# Fitting a two-helix minibinder to a PadR family regulator

The surface covered here belongs to a PadR family transcriptional regulator. It combines helical faces with neighboring strands and loops, and presents aromatic rings, exposed backbone and several basic side chains. Across it lies a 64-residue minibinder with two helices.

Target sequence: MAIHDGDLELLLLTLLEGTERYGLDLAKELRGMTGGDVDLNAGTLYPALHRMEKRGWLTSDARPSPRGGHAMRYYRLSDEGGQALNAKRDAYRKWHTGLTERWGNR

Starting binder sequence: PSEEEVRDAETVLRNAVEDGVALYEDFLRAKEPSDKRRLGREVKEHAKEVVLLKLRVIELEEEQ

All structures and outcomes here are computed, with each mutation's effect inferred from the predicted interface rather than measured. Mutations are always in the binder, and each mutant is built on and compared with the working design, the best one so far.

## 1. p.Asp19Ile

This mutation is predicted to be severely damaging. In the starting binder, Asp19 on the first helix rests against target Leu24 and Tyr46, and hydrogen-bonds to Tyr46 and the backbone of Arg73. Isoleucine's side chain cannot form hydrogen bonds, and the mutant finds no reliable docking position. Asp19 probably serves as a polar anchor, and it stays.

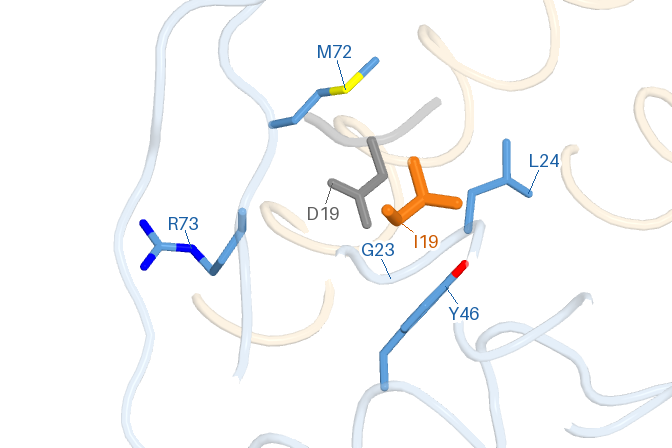
Close-up of p.Asp19Ile near target Leu24, Tyr46 and Arg73, with the old side chain gray, the new one orange and target residues blue. Only one of the repeated predictions is pictured each time, with dashes for its possible hydrogen bonds; some don't hold up in repeat predictions, and the text doesn't count them.

## 2. p.Asn15Tyr

The modelled interface improves. Binder Asn15, a turn earlier on the same helix, hydrogen-bonds to target Arg73, whereas tyrosine lies against that residue. An aromatic ring offers a broad surface to arginine's long chain and flat charged tip, which may be worth more than the lost bond. Tyr15 joins the working design.

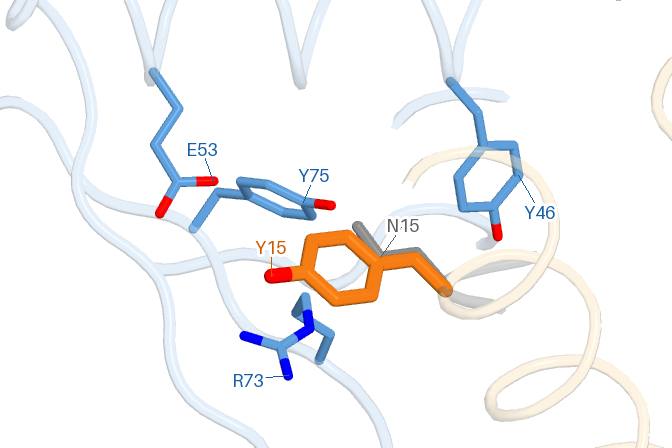
p.Asn15Tyr with target Tyr46, Glu53, Arg73 and Tyr75.

## 3. p.Asp8Thr + p.Glu18Ile

The calculation strongly disfavors this pair, and no dependable binding arrangement emerges. Binder Asp8 touches target His50 and Lys54, with a hydrogen bond to the first and a salt bridge to the second. Binder Glu18 only grazes target Ala71 and Arg73. Losing the well-connected aspartate is the likelier cause, but the two changes cannot be separated. Neither is kept.

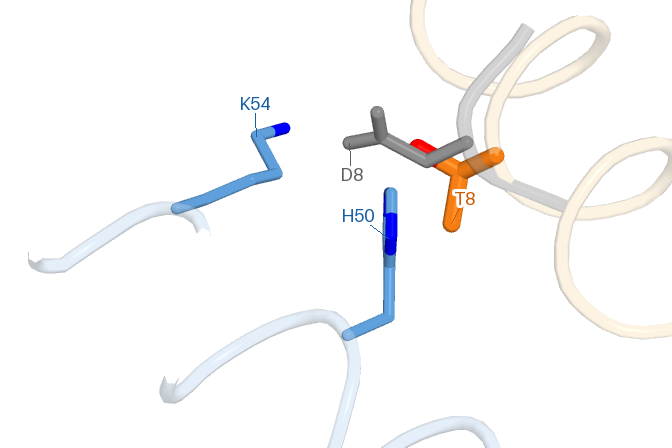
p.Asp8Thr with target His50 and Lys54.

## 4. p.Glu45Tyr

This substitution is predicted to be advantageous. On the binder's second helix, Glu45 hardly reaches target Asn41, while tyrosine settles against target Arg31. Other contacts appear too: binder Tyr15 meets target Tyr46, binder Lys48 forms a salt bridge with target Asp39, and binder Glu49 hydrogen-bonds to the backbone of target Gly43. The ring seems to put an underused position to work and help seat the binder. Tyr45 is carried forward.

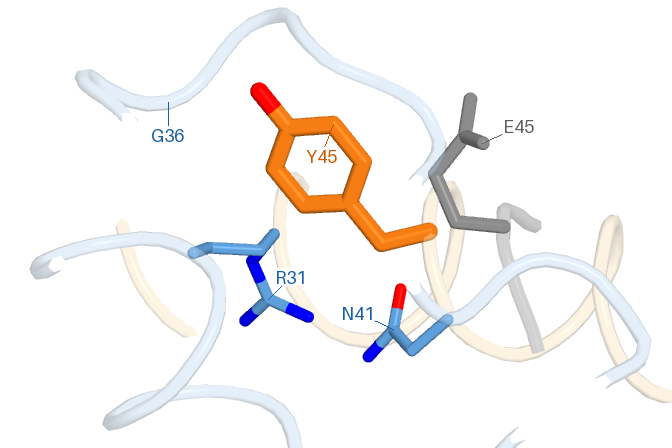
p.Glu45Tyr with target Arg31, Gly36 and Asn41.

## 5. p.Arg29Tyr

The modelled interface deteriorates. Binder Arg29, late in the first helix, merely brushes Gly69 in a target loop, and tyrosine finds no lasting partner. The losses lie elsewhere: binder Tyr15, Lys48 and Leu52 part from target Tyr46, Asp39 and Gly43, respectively. The bulky ring may shift how the binder sits, though the local contacts do not show how. Arg29 remains.

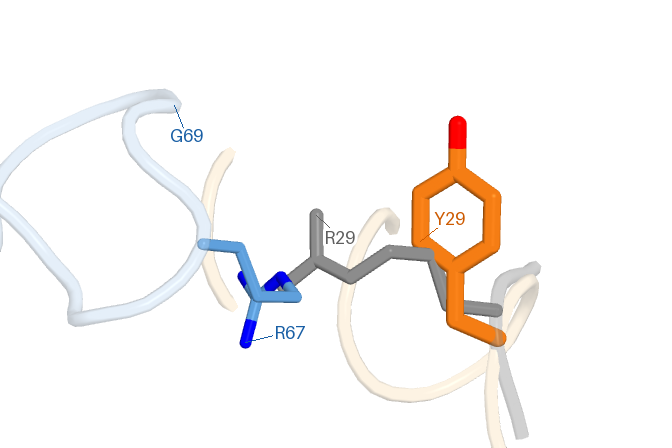
p.Arg29Tyr with target Arg67 and Gly69.

## 6. p.Val12Tyr

The larger residue is predicted to be tolerated, with no clear gain. Valine and tyrosine both nestle against target Tyr46, Pro47 and His50, and the mutant also shows a salt bridge between binder Asp26 and target Arg67. Valine apparently covers this patch well enough, and the working design keeps it.

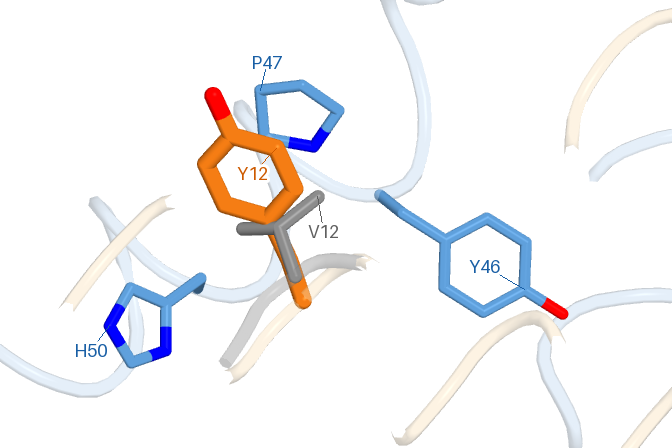
p.Val12Tyr with target Tyr46, Pro47 and His50.

## 7. p.Asp26Glu + p.Glu49Gly

Together these mutations are predicted to strengthen binding. Binder Asp26 scarcely touches target Met72, while the longer glutamate reaches target Arg67. On the second helix, Glu49 contacts target Gly43 and Tyr46 and hydrogen-bonds to their backbone; glycine only skims target Asn41, Ala42 and Gly43.

Binder Tyr45 moves from target Arg31 onto Leu40 and Asn41. Meanwhile, binder Asp19 loses contact with target Leu24, and binder Lys48 loses its salt bridge to target Asp39. Extra reach at position 26 could help, as could extra room at 49, but neither is tested alone. Both enter the working design.

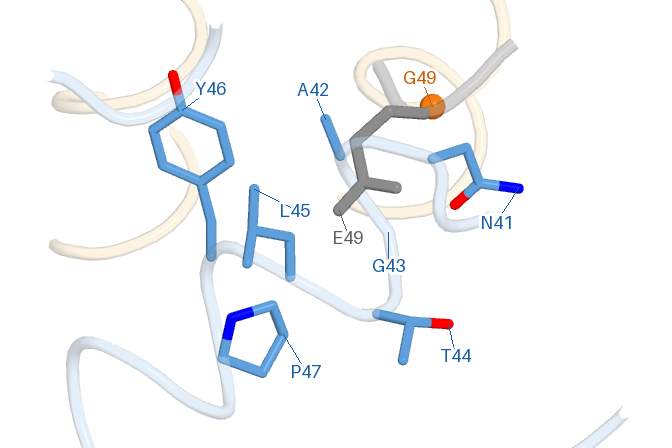
p.Glu49Gly with target Asn41, Ala42, Gly43 and Tyr46.

## 8. p.Glu4Arg

The calculation is essentially indifferent to this charge reversal. Binder Glu4 forms a salt bridge with target Lys54, and arginine puts a positive charge beside that lysine instead. Near the start of the helix, flexible side chains and surrounding water may soften both attraction and repulsion. Glu4 stays.

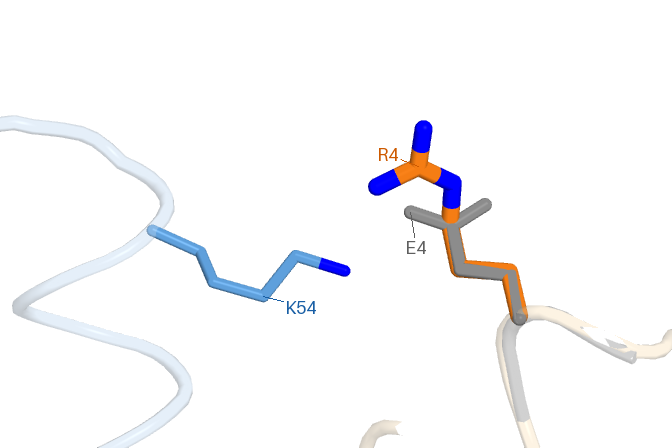
p.Glu4Arg with target Lys54.

## 9. p.Arg29Ala

Trimming this side chain is predicted to be tolerated. In the current working design, binder Arg29 sits near the similarly charged target Arg67, and alanine makes no persistent contact. Removing that possible repulsion brings no clear benefit, so the mutation is not adopted. The result hints that tyrosine's earlier penalty came from adding a ring rather than losing arginine.

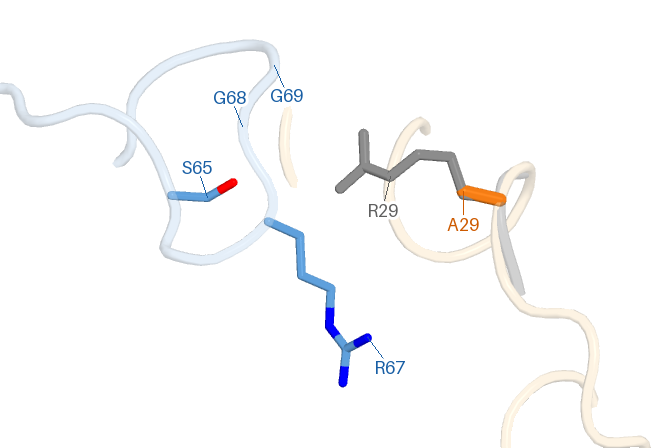
p.Arg29Ala with target Ser65, Arg67, Gly68 and Gly69.

## 10. p.Tyr45Phe

The modelled interface holds steady. Binder Tyr45 hydrogen-bonds to target Asp39 and leans on Leu40 and Asn41. Phenylalanine lacks the hydroxyl but lies against the same loop residues, suggesting that the ring does most of the work. With nothing gained, Tyr45 remains.

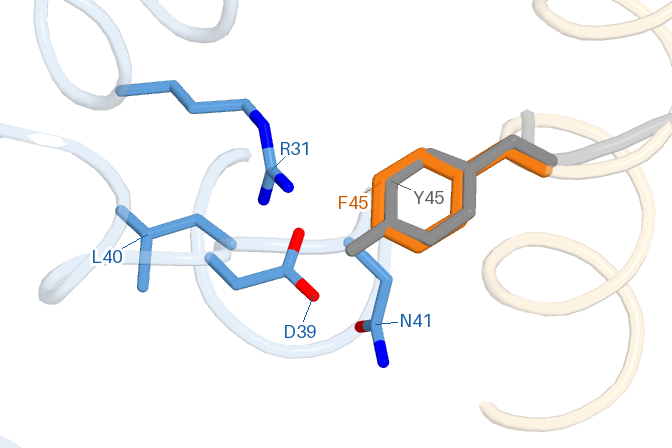
p.Tyr45Phe with target Asp39, Leu40 and Asn41.

## 11. p.Glu25Arg

Predicted binding is about the same. Binder Glu25 rests on target His70 and hydrogen-bonds to both its side chain and its backbone. Arginine gives up the backbone bond but keeps the rest. Histidine can donate or accept hydrogen bonds, which may explain why long polar partners of opposite charge both fit. Glu25 is retained.

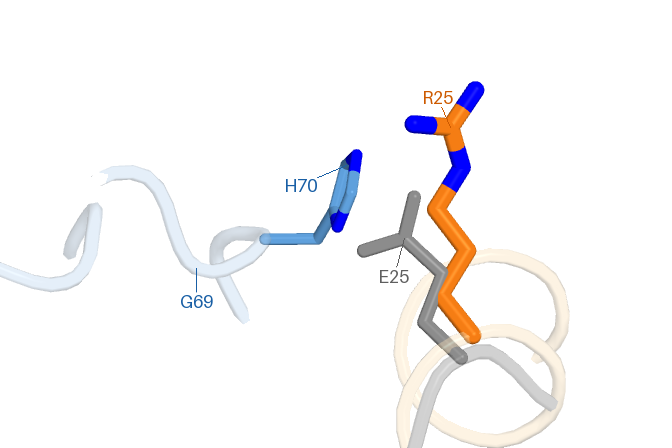
p.Glu25Arg with target Gly69 and His70.

## 12. p.Glu4Asp

Shortening this acid is predicted to be neutral. Aspartate loses the salt bridge to target Lys54 and has no consistent contact in its place. As with arginine here, the implication is that this peripheral bridge contributes little. The working design is unchanged.

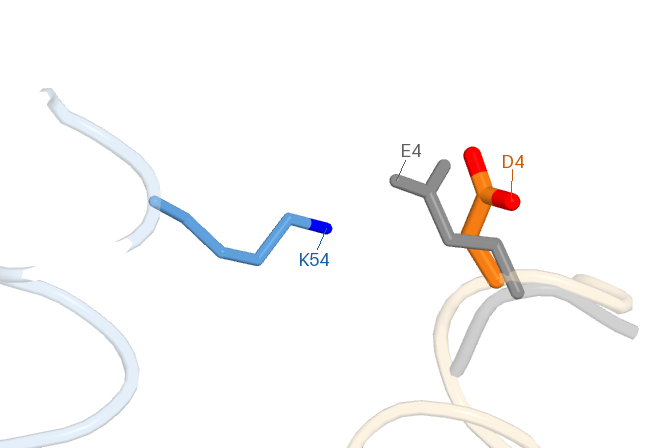
p.Glu4Asp with target Lys54.

## 13. p.Leu23Val + p.Tyr45Phe

This combination is neither favored nor disfavored by the calculation. Binder position 23 trades target Leu24 for Met72. Phe45 leaves target Asp39 and Leu40, keeps Asn41, and picks up Leu24, Ala27 and Ala42. Binder Asp19 also meets target Met72, and binder Glu42 touches target Leu24 and Lys28. The packing appears to be redistributed without net benefit, and neither mutation is kept.

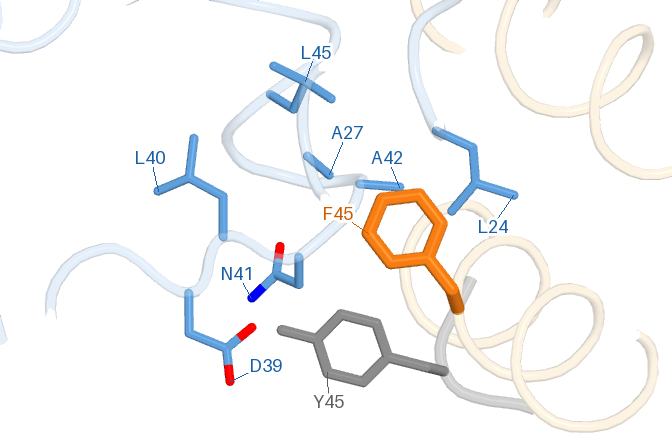
p.Tyr45Phe with target Leu24, Ala27, Asp39, Leu40, Asn41 and Ala42.

## 14. p.Asp8Tyr

This mutation is predicted to weaken binding. Tyrosine still touches target His50 and adds a hydrogen bond to the backbone of Pro47, but Asp8's hydrogen bond to His50 and salt bridge to Lys54 disappear. Binder Glu4 loses its bridge to Lys54 as well. A compact acid seems to suit this histidine and lysine pair, consistent with the earlier mutant containing Thr8. Asp8 stays.

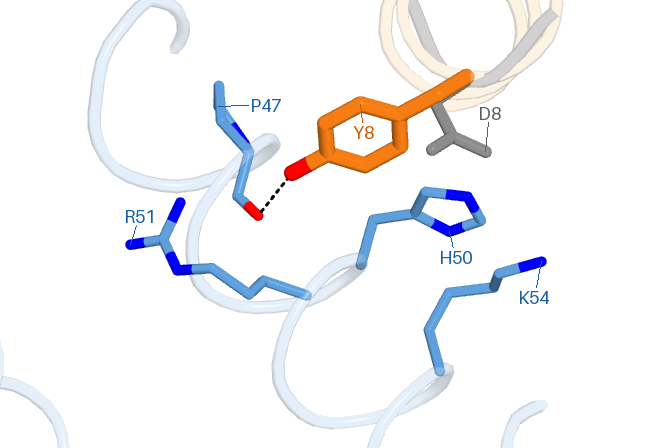
p.Asp8Tyr with target Pro47, His50, Arg51 and Lys54.

## 15. p.Asp19Glu + p.Glu25Lys

The modelled interface deteriorates sharply. Binder Glu19 keeps the hydrogen bond to target Tyr46, but exchanges the backbone of Arg73 for that of Gly23 and Leu24, also touching Tyr22 and Met72. Binder Lys25 loses the hydrogen bonds to target His70 and only brushes its loop. Binder Arg38 no longer sits near the like charge of target Lys28, yet that apparent relief is not enough. Either mutation could be responsible, and both are dropped.

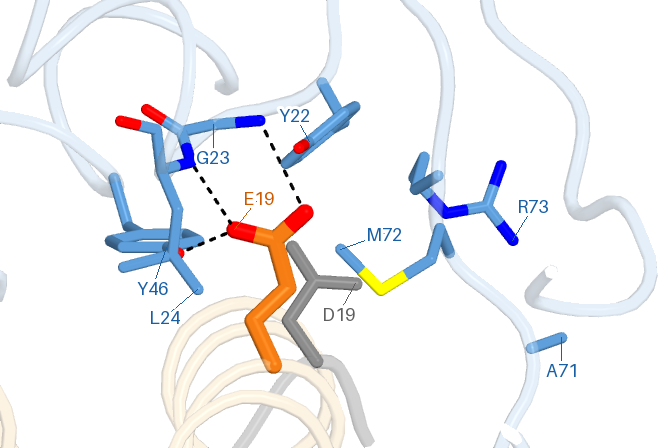
p.Asp19Glu with target Tyr22, Gly23, Leu24, Tyr46, Met72 and Arg73.

## 16. p.Asp19Glu + p.Glu25Val

This pair is disfavored by the calculation, though less severely than the previous one. Binder Glu19 again bonds to target Tyr46 and the backbone of Gly23 and Leu24, leaving Arg73, while Val25 has no stable target contact. The difference between the pairs shows that position 25 matters, at least alongside Glu19. Both lose the bonds to target Arg73 and His70, so the cost of Glu19 alone remains unknown. Neither mutation is adopted.

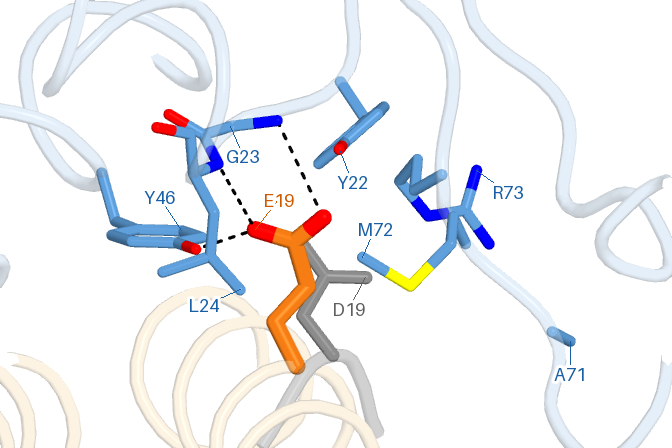
p.Asp19Glu with target Gly23, Leu24, Tyr46, Met72 and Arg73.

## What this target wants from a binder

The best design carries p.Asn15Tyr + p.Asp26Glu + p.Glu45Tyr + p.Glu49Gly. Its interface is confidently modelled, and it is predicted to be far better than the starting binder.

Final binder sequence: PSEEEVRDAETVLRYAVEDGVALYEEFLRAKEPSDKRRLGREVKYHAKGVVLLKLRVIELEEEQ

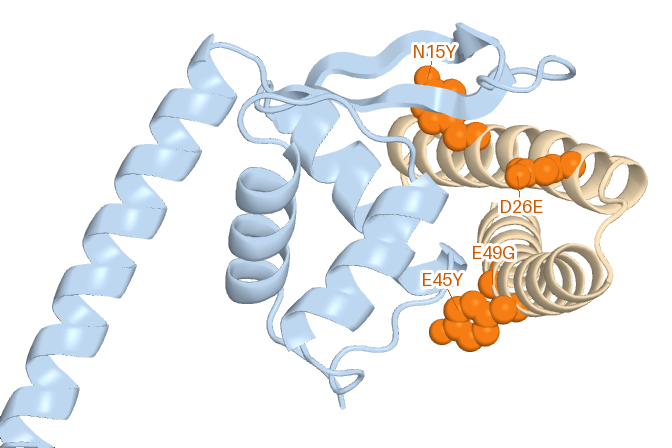
The whole final complex, with the target pale blue, the binder pale orange and side chains that differ from the start shown as orange spheres.

The predictions favor short acids at binder positions 8 and 19: Asp8 for target His50 and Lys54, and Asp19 for target Tyr46 and the Arg73 backbone. They favor aromatic rings at 15, against target Tyr46 and Arg73, and at 45, beside target Leu40 and Asn41, where tyrosine and phenylalanine serve about equally. Glu26, reaching target Arg67, and Gly49 are favored as a pair.

Binder position 25 appears to suit a long side chain that hydrogen-bonds to target His70. Valine suffices at 12 to cover target Tyr46, Pro47 and His50, and position 4 is permissive. The predictions argue against tyrosine at 29, against replacing either anchoring aspartate, and against giving up the bonds to target Arg73 and His70 together, even in exchange for new contacts.